Engineer: The target is the Halobacterial output domain-containing protein from Haloarcula: MHIHSDESDEVDAERRYNRVLSAIYQQTSPMQRPGVTLETVCLTLVAHGSFERTGVKASLQAALDNDDAIAYKDEDGQLRFALLTDDSVDRLVAEYPEVADHDTIREYREDP

The starting nanobody is: EVQLVESGGGLVQAGGSLRLSCVASGIIIDGRLMAWYRQPPGNERDWVATITKSYTNYADSVKGRFTVSRDNAKNTLYLQMNSLEPEDTATYYCWDFLYEIWGQGTLVTVSS

Backbone model:
Amino acid sequence: MHIHSDESDEVDAERRYNRVLSAIYQQTSPMQRPGVTLETVCLTLVAHGSFERTGVKASLQAALDNDDAIAYKDEDGQLRFALLTDDSVDRLVAEYPEVADHDTIREYREDP
Amino acid sequence: EVQLVESGGGLVQAGGSLRLSCVASGIIIDGRLMAWYRQPPGNERDWVATITKSYTNYADSVKGRFTVSRDNAKNTLYLQMNSLEPEDTATYYCWDFLYEIWGQGTLVTVSS
Repeated sequence: MHIHSDESDEVDAERRYNRVLSAIYQQTSPMQRPGVTLETVCLTLVAHGSFERTGVKASLQAALDNDDAIAYKDEDGQLRFALLTDDSVDRLVAEYPEVADHDTIREYREDP
Repeated sequence: EVQLVESGGGLVQAGGSLRLSCVASGIIIDGRLMAWYRQPPGNERDWVATITKSYTNYADSVKGRFTVSRDNAKNTLYLQMNSLEPEDTATYYCWDFLYEIWGQGTLVTVSS
């Protein structure tokens, strides 16, 4: 049991990663800015769940590294995380036209 | 332990340039979501710039004048500030998303 910590750690991190992406998907409002804040994700996964805030942030950072998500500052200065999907990209480009010039967004629009 | 240490602030004439440094220890900054903030005297801390793996974005007040970058070999985040104005006078802080760590700040004073 205790000598398999590296396999168990990978399973736990993979589960947390998927839960973070799910939370972004589930908590994104179609009537508001694309994506959600860290506090919104943590409300579900830390306050009402069993994950640590630092772990949730590690999964968010990994999502940015893997191009599963994009982070941006909205016009109120809030940091938001949006899934890299057709809907999110279309809404981001519509509201923030300069976003279309980001390498990650341009690559996604060319080969989703 | 994670630490961020800013340096490079000082007194500069309007129209001048400065480059701020933020040396990180305890983390590897390559690809990480990090930011620069500033706190003008007697005011709240304002966002200046954000950097991720593949893009940067800037507050409207500094676009075209400030550039954020990093040197992964030195584990250092930079803020190049050009065409400085008296309104840029502030204590400048670097910030790490994952651990929510702030540096001690470095004071920039821009005189007329």

Analyst: All structures and binding effects here are computed, and only experiments could confirm them.

Engineer: Numbering each chain sequentially, what does E100Q do? This CDR3 glutamate forms salt bridges with target R53 and K57.

Analyst: The variant ranks far worse, so the starting design remains the template, our running best. No reliable binding arrangement emerges. Glutamine has nearly the same shape but no charge, which suggests that this basic patch needs a negative partner.

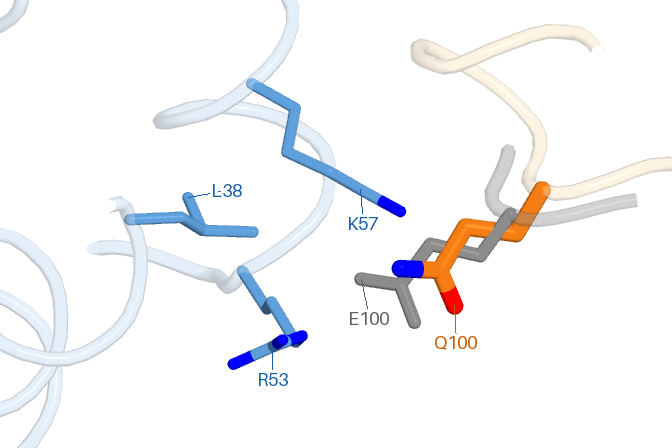
E100Q near target R53 and K57, with the old side chain gray, the new one orange and target residues blue. Each close-up shows one of several predicted models, with close polar atoms joined by dashes; the description keeps to bonds found in a majority of the models.

Engineer: What about N57Q/F97W? Binder N57 in CDR2 grazes target K73. F97 in CDR3 lies against target K57, L60, L79 and F81, with a backbone hydrogen bond to that lysine.

Analyst: The pair ranks far better and becomes the template. Binder Q57 rests against target K73 and hydrogen-bonds to its backbone, although framework Y37 loses its bond to that residue. W97 keeps the phenylalanine's partners. Longer reach at 57 and a broader ring on the hydrophobic patch may both help, but their shares can't be separated here.

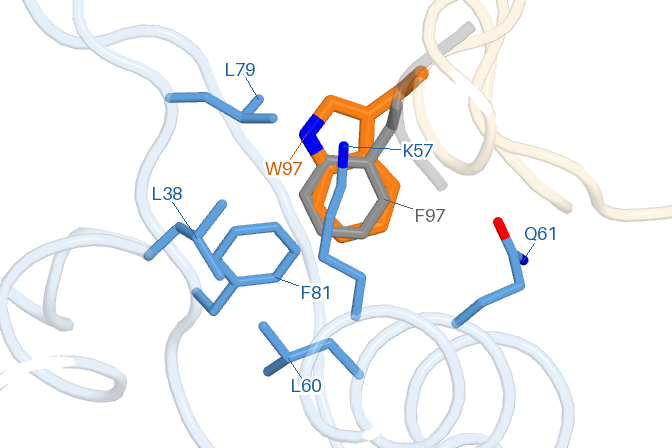
F97W with target K57, L60, L79 and F81.

Engineer: How does L33G/K53R fare? In CDR1, L33 touches target L64, L79 and F81, and its backbone bonds to Q61. In CDR2, K53 bonds to the backbone of target D65 and pairs with D67.

Analyst: It is predicted to impair binding severely and is dropped. The binder can't be placed with confidence. Glycine removes a hydrophobic side chain and may loosen the loop, while arginine keeps the charge but changes its geometry. Either could be responsible.

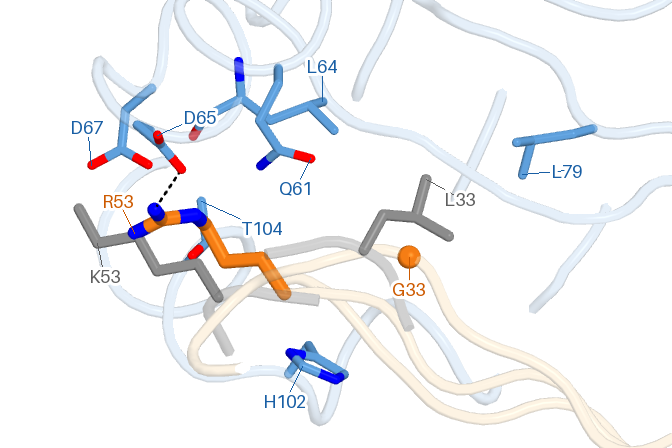
L33G/K53R with target Q61, L64, D65, D67 and L79.

Engineer: And L98W? This CDR3 leucine sits against target K57 and A58.

Analyst: That ranks far worse, and leucine stays. There is no dependable complex to inspect, but the indole may be too bulky to fit against the target helix.

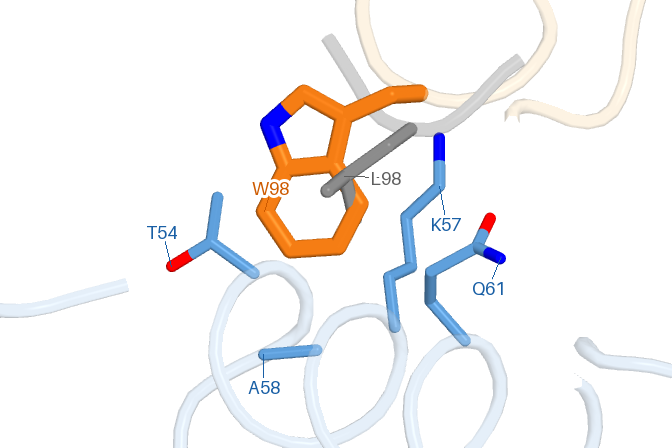
L98W beside target T54, K57, A58 and Q61.

Engineer: What happens with Y55N in CDR2? The tyrosine contacts target Y72, V99 and H102.

Analyst: The swap is predicted to improve binding and joins the template. Asparagine retains only the H102 contact, and binder L33 loses touch with target L64, so the contacts don't explain the gain. Perhaps a smaller residue lets the loop settle more easily.

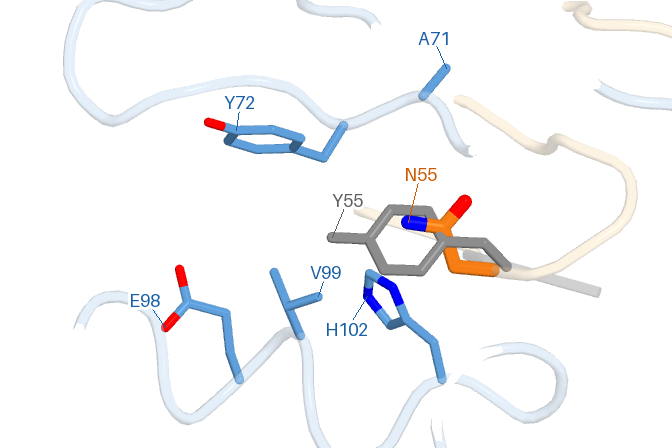
Y55N with target Y72, V99 and H102.

Engineer: Binder Q57 lies along target Y72 and K73, bonding to the lysine's backbone. What does Q57E do?

Analyst: It ranks worse, so glutamine is kept. Glutamate makes the same contacts, which points to its charge as the likely cost. A carboxylate is harder to strip of water than an amide, and a nearby lysine doesn't guarantee a compensating salt bridge.

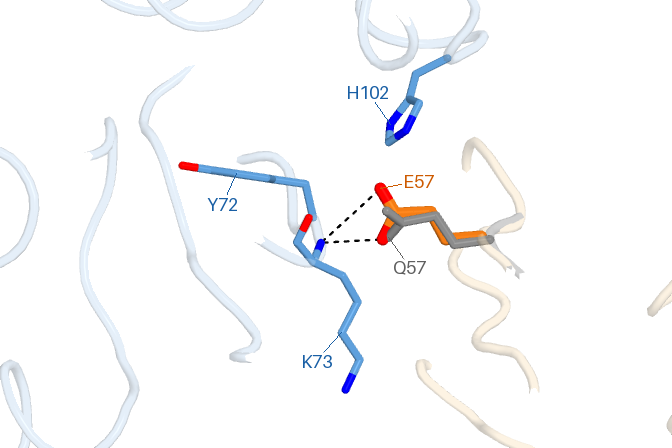
Q57E beside target Y72 and K73.

Engineer: How about L33Y? The binder's leucine now touches target L79 and F81, with its backbone bonded to Q61.

Analyst: Predicted binding suffers greatly, and the template is unchanged. Tyrosine preserves the Q61 bond and the L79 contact but loses F81. Its large ring and polar tip probably fit poorly in this hydrophobic space.

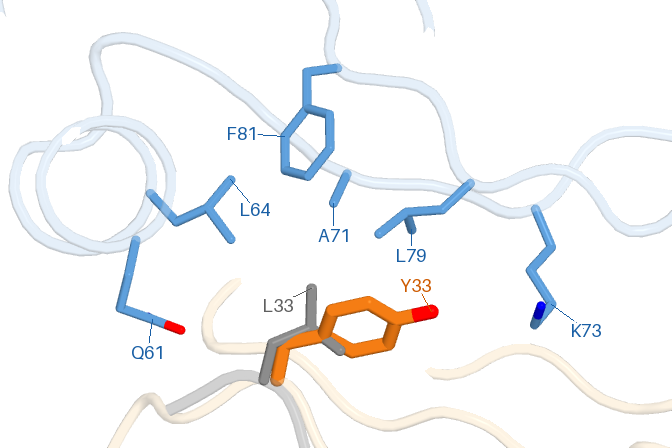
L33Y with target Q61, L79 and F81.

Engineer: In CDR2, S54 rests against target T104. What comes of S54H?

Analyst: This variant ranks better and is the new template. Histidine meets target L64, I70 and Y108 and hydrogen-bonds to D67. Binder K53 also gains contact and a backbone hydrogen bond with target Y108, while binder Q57 reaches target V99. The imidazole seems suited to a spot that offers both nonpolar surface and an acidic partner.

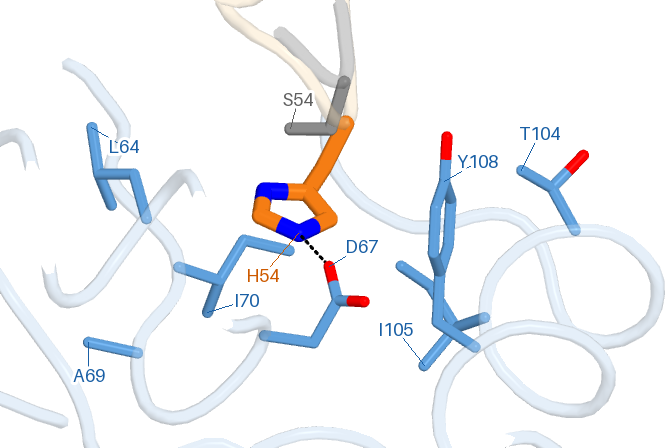
S54H among target L64, D67, I70, T104 and Y108.

Engineer: What about L33V, at the binder leucine that touches target L79 and F81 and bonds to Q61?

Analyst: It ranks about level, so leucine remains. Valine holds the backbone bond but gives up both hydrophobic contacts. Those appear dispensable, so tyrosine's problem is more plausibly poor fit than the loss of target F81.

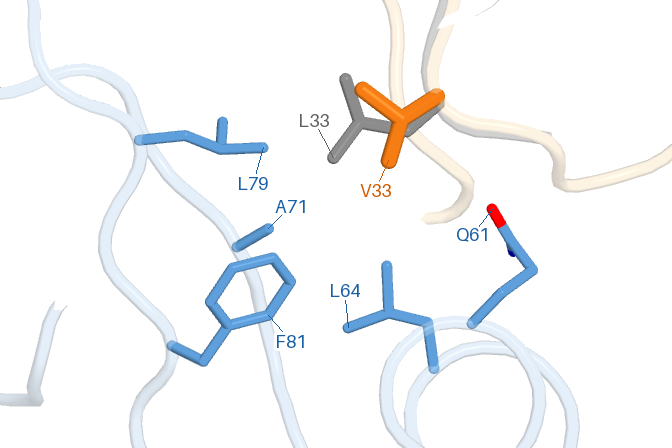
L33V with target Q61, L79 and F81.

Engineer: G31 in CDR1 hydrogen-bonds to target Q61 through its backbone. How does G31L compare?

Analyst: Predicted binding is essentially unchanged, and the swap isn't adopted. Leucine loses that bond and touches target D65, while binder L98 picks up target Q61. These changes may offset each other.

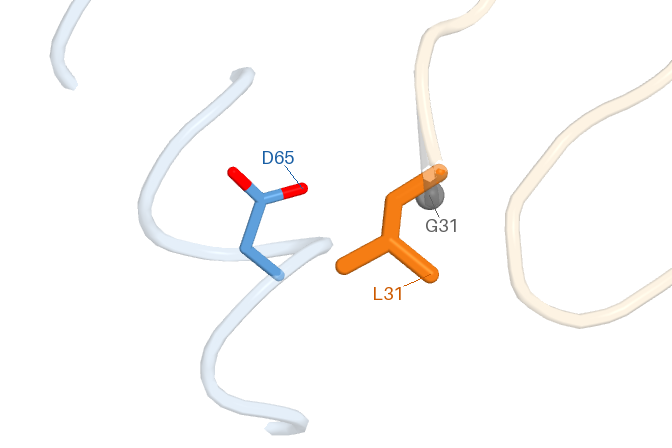
G31L beside target D65.

Engineer: And G31Y, replacing the same glycine with its bond to target Q61?

Analyst: The ranking hardly moves, and glycine stays. Tyrosine keeps the bond and leans on target D65. Binder L98 again reaches target Q61, while framework K63 loses a salt bridge to target E98. Covering the aspartate with a larger side chain seems to offer little.

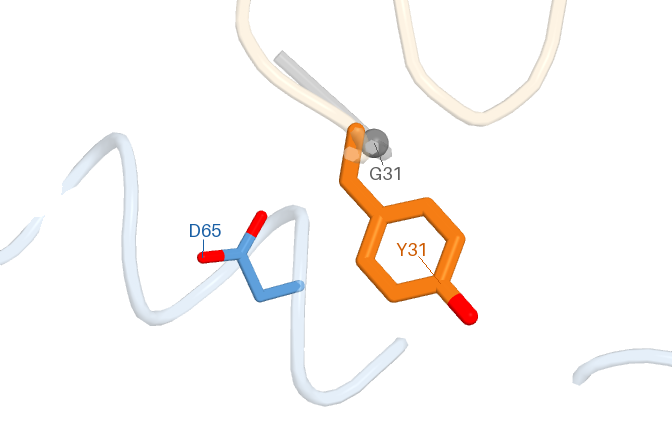
G31Y beside target D65.

Engineer: What does L98I do, where the binder's leucine contacts target K57 and A58?

Analyst: It is predicted to impair binding and is set aside. Isoleucine keeps target K57 but trades A58 for Q61. Binder W97 gains target L38 and a hydrogen bond to Q61, while binder L33 loses target F81. Branching next to the backbone may shift CDR3 into a less favorable fit despite the added contacts.

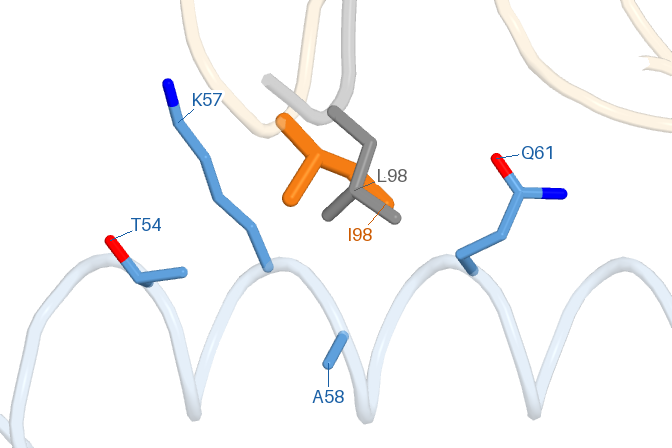
L98I with target K57, A58 and Q61.

Engineer: Binder H54 touches target L64, I70 and Y108 and bonds to D67. How does H54M fare?

Analyst: It ranks far worse, so histidine is retained. Methionine loses all those partners and touches target D103 instead. Binder K53 lets go of target Y108, and binder Q57 of target V99. A flexible nonpolar chain apparently can't stand in for a hydrogen-bonding ring here.

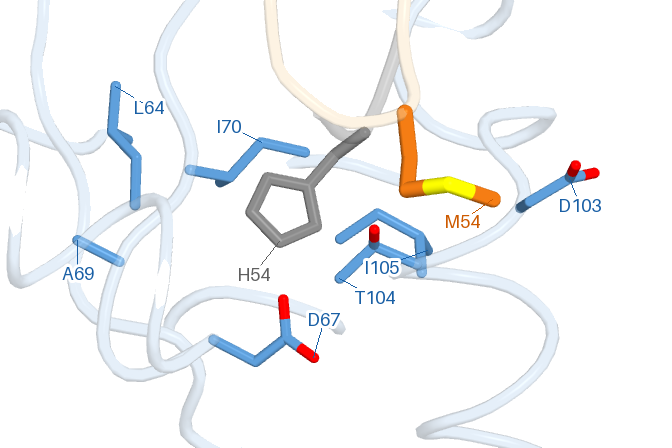
H54M with target L64, D67, I70 and D103.

Engineer: What about H54S/W97F, which restores two starting residues? The histidine sits by target L64, D67, I70 and Y108, and the tryptophan by target K57, L60, L79 and F81.

Analyst: The combination ranks worse, and the template holds. Serine hydrogen-bonds to target T104 in place of histidine's contacts, and binder K53 loses target Y108. Phenylalanine keeps tryptophan's partners and adds target L38. Since S54H helps on its own, undoing it could account for the drop, leaving tryptophan's contribution unresolved.

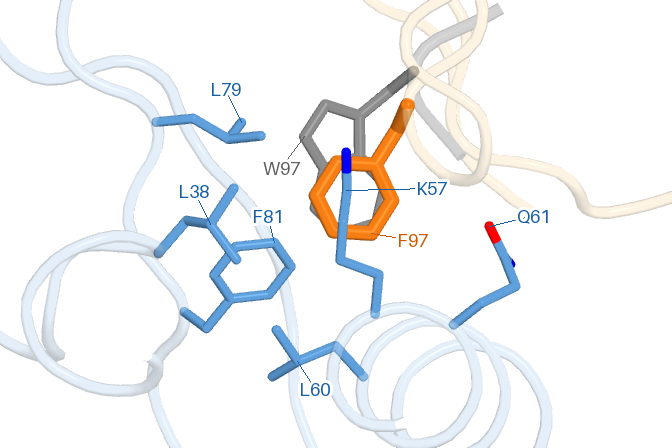
W97F with target L38, K57, L60, L79 and F81.

Engineer: How does G31L/L33I compare? Both binder positions bond to target Q61 through their backbones, and the leucine touches target L79 and F81.

Analyst: It comes out about even and isn't carried forward. Both bonds persist, L31 meets target D65, and I33 adds target L64 to leucine's contacts. Backbone bonds don't require a particular side chain, which may explain this tolerance.

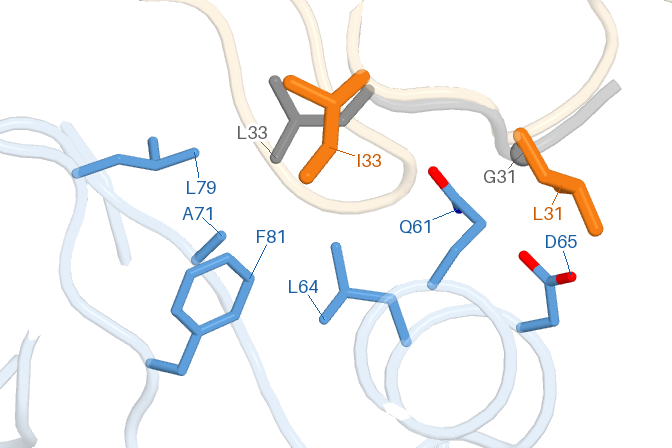
G31L/L33I with target Q61, L64, D65, L79 and F81.

Engineer: R32 in CDR1 only brushes target Q61. What is the effect of R32T?

Analyst: Binding is predicted to weaken, so arginine stays. Threonine has just as little contact, but binder K53 loses its salt bridge to target D67 and its hydrogen bonds with D65 and Y108. Gains elsewhere, including framework Y37 bonding to target K73, don't appear to compensate. The effect may be indirect, through loop shape.

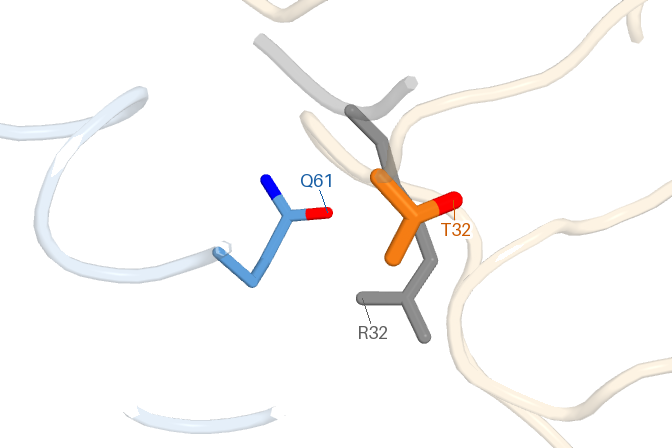
R32T near target Q61.

Engineer: And R32Q/N55G? The arginine skims target Q61, while binder N55 now touches target V99 and bonds to the backbones of A71 and V99.

Analyst: The pair ranks about the same, leaving the template as it is. Q32 settles against target Q61, while G55 loses those bonds and makes only glancing contacts. Binder K53 and H54 shift from target Y108 toward H102, T104 and I105. Neither original residue looks essential, though the swaps could be compensating for each other.

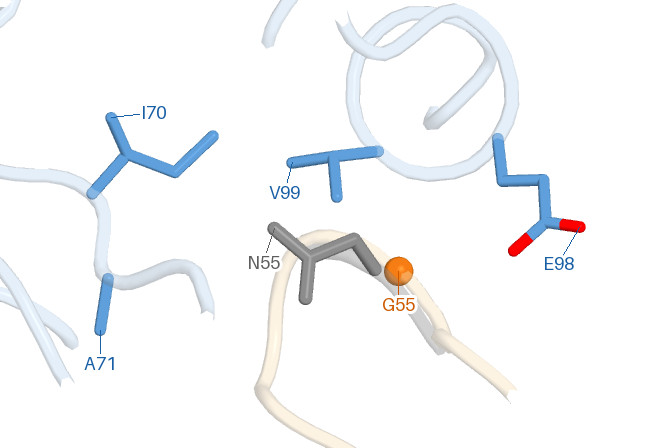
N55G with target A71, E98 and V99.

Engineer: Which design is best overall?

Analyst: The template carrying S54H/Y55N/N57Q/F97W, which ranks far better than the start and has a confidently predicted interface: EVQLVESGGGLVQAGGSLRLSCVASGIIIDGRLMAWYRQPPGNERDWVATITKHNTQYADSVKGRFTVSRDNAKNTLYLQMNSLEPEDTATYYCWDWLYEIWGQGTLVTVSS

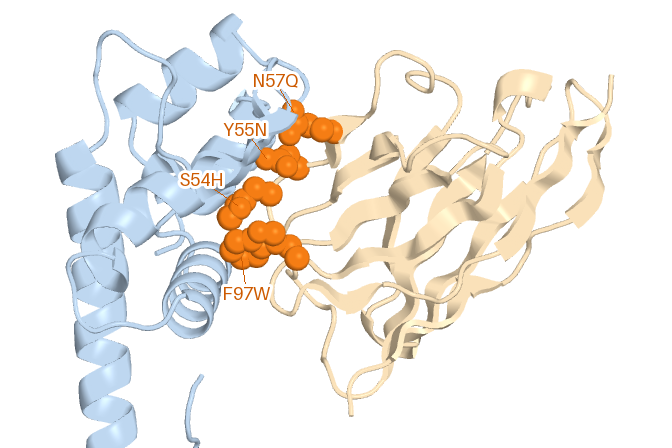
The final complex, with the target pale blue, the binder pale orange and side chains that differ from the start as orange spheres.

Engineer: What does this target want from a binder?

Analyst: In CDR3, the predictions favor a negative charge at 100 facing target K57, an aromatic ring at 97 over target L60, L79 and F81, and leucine at 98 against the helix.

In CDR2, they favor histidine at 54, combining nonpolar contact with a bond to target D67, something smaller than tyrosine at 55, and neutral glutamine at 57 reaching the backbone of target K73. Binder K53 also pairs with target D67, though it is never varied alone.

CDR1 holds target Q61 through its backbone, tolerates larger residues at 31 and suits a medium aliphatic side chain at 33.

The predictions argue against neutralizing binder position 100, and against threonine at 32, tyrosine at 33, methionine at 54, glutamate at 57, tryptophan or isoleucine at 98, and the L33G/K53R pair. Matching size, shape and charge to each site appears to matter more than adding contacts.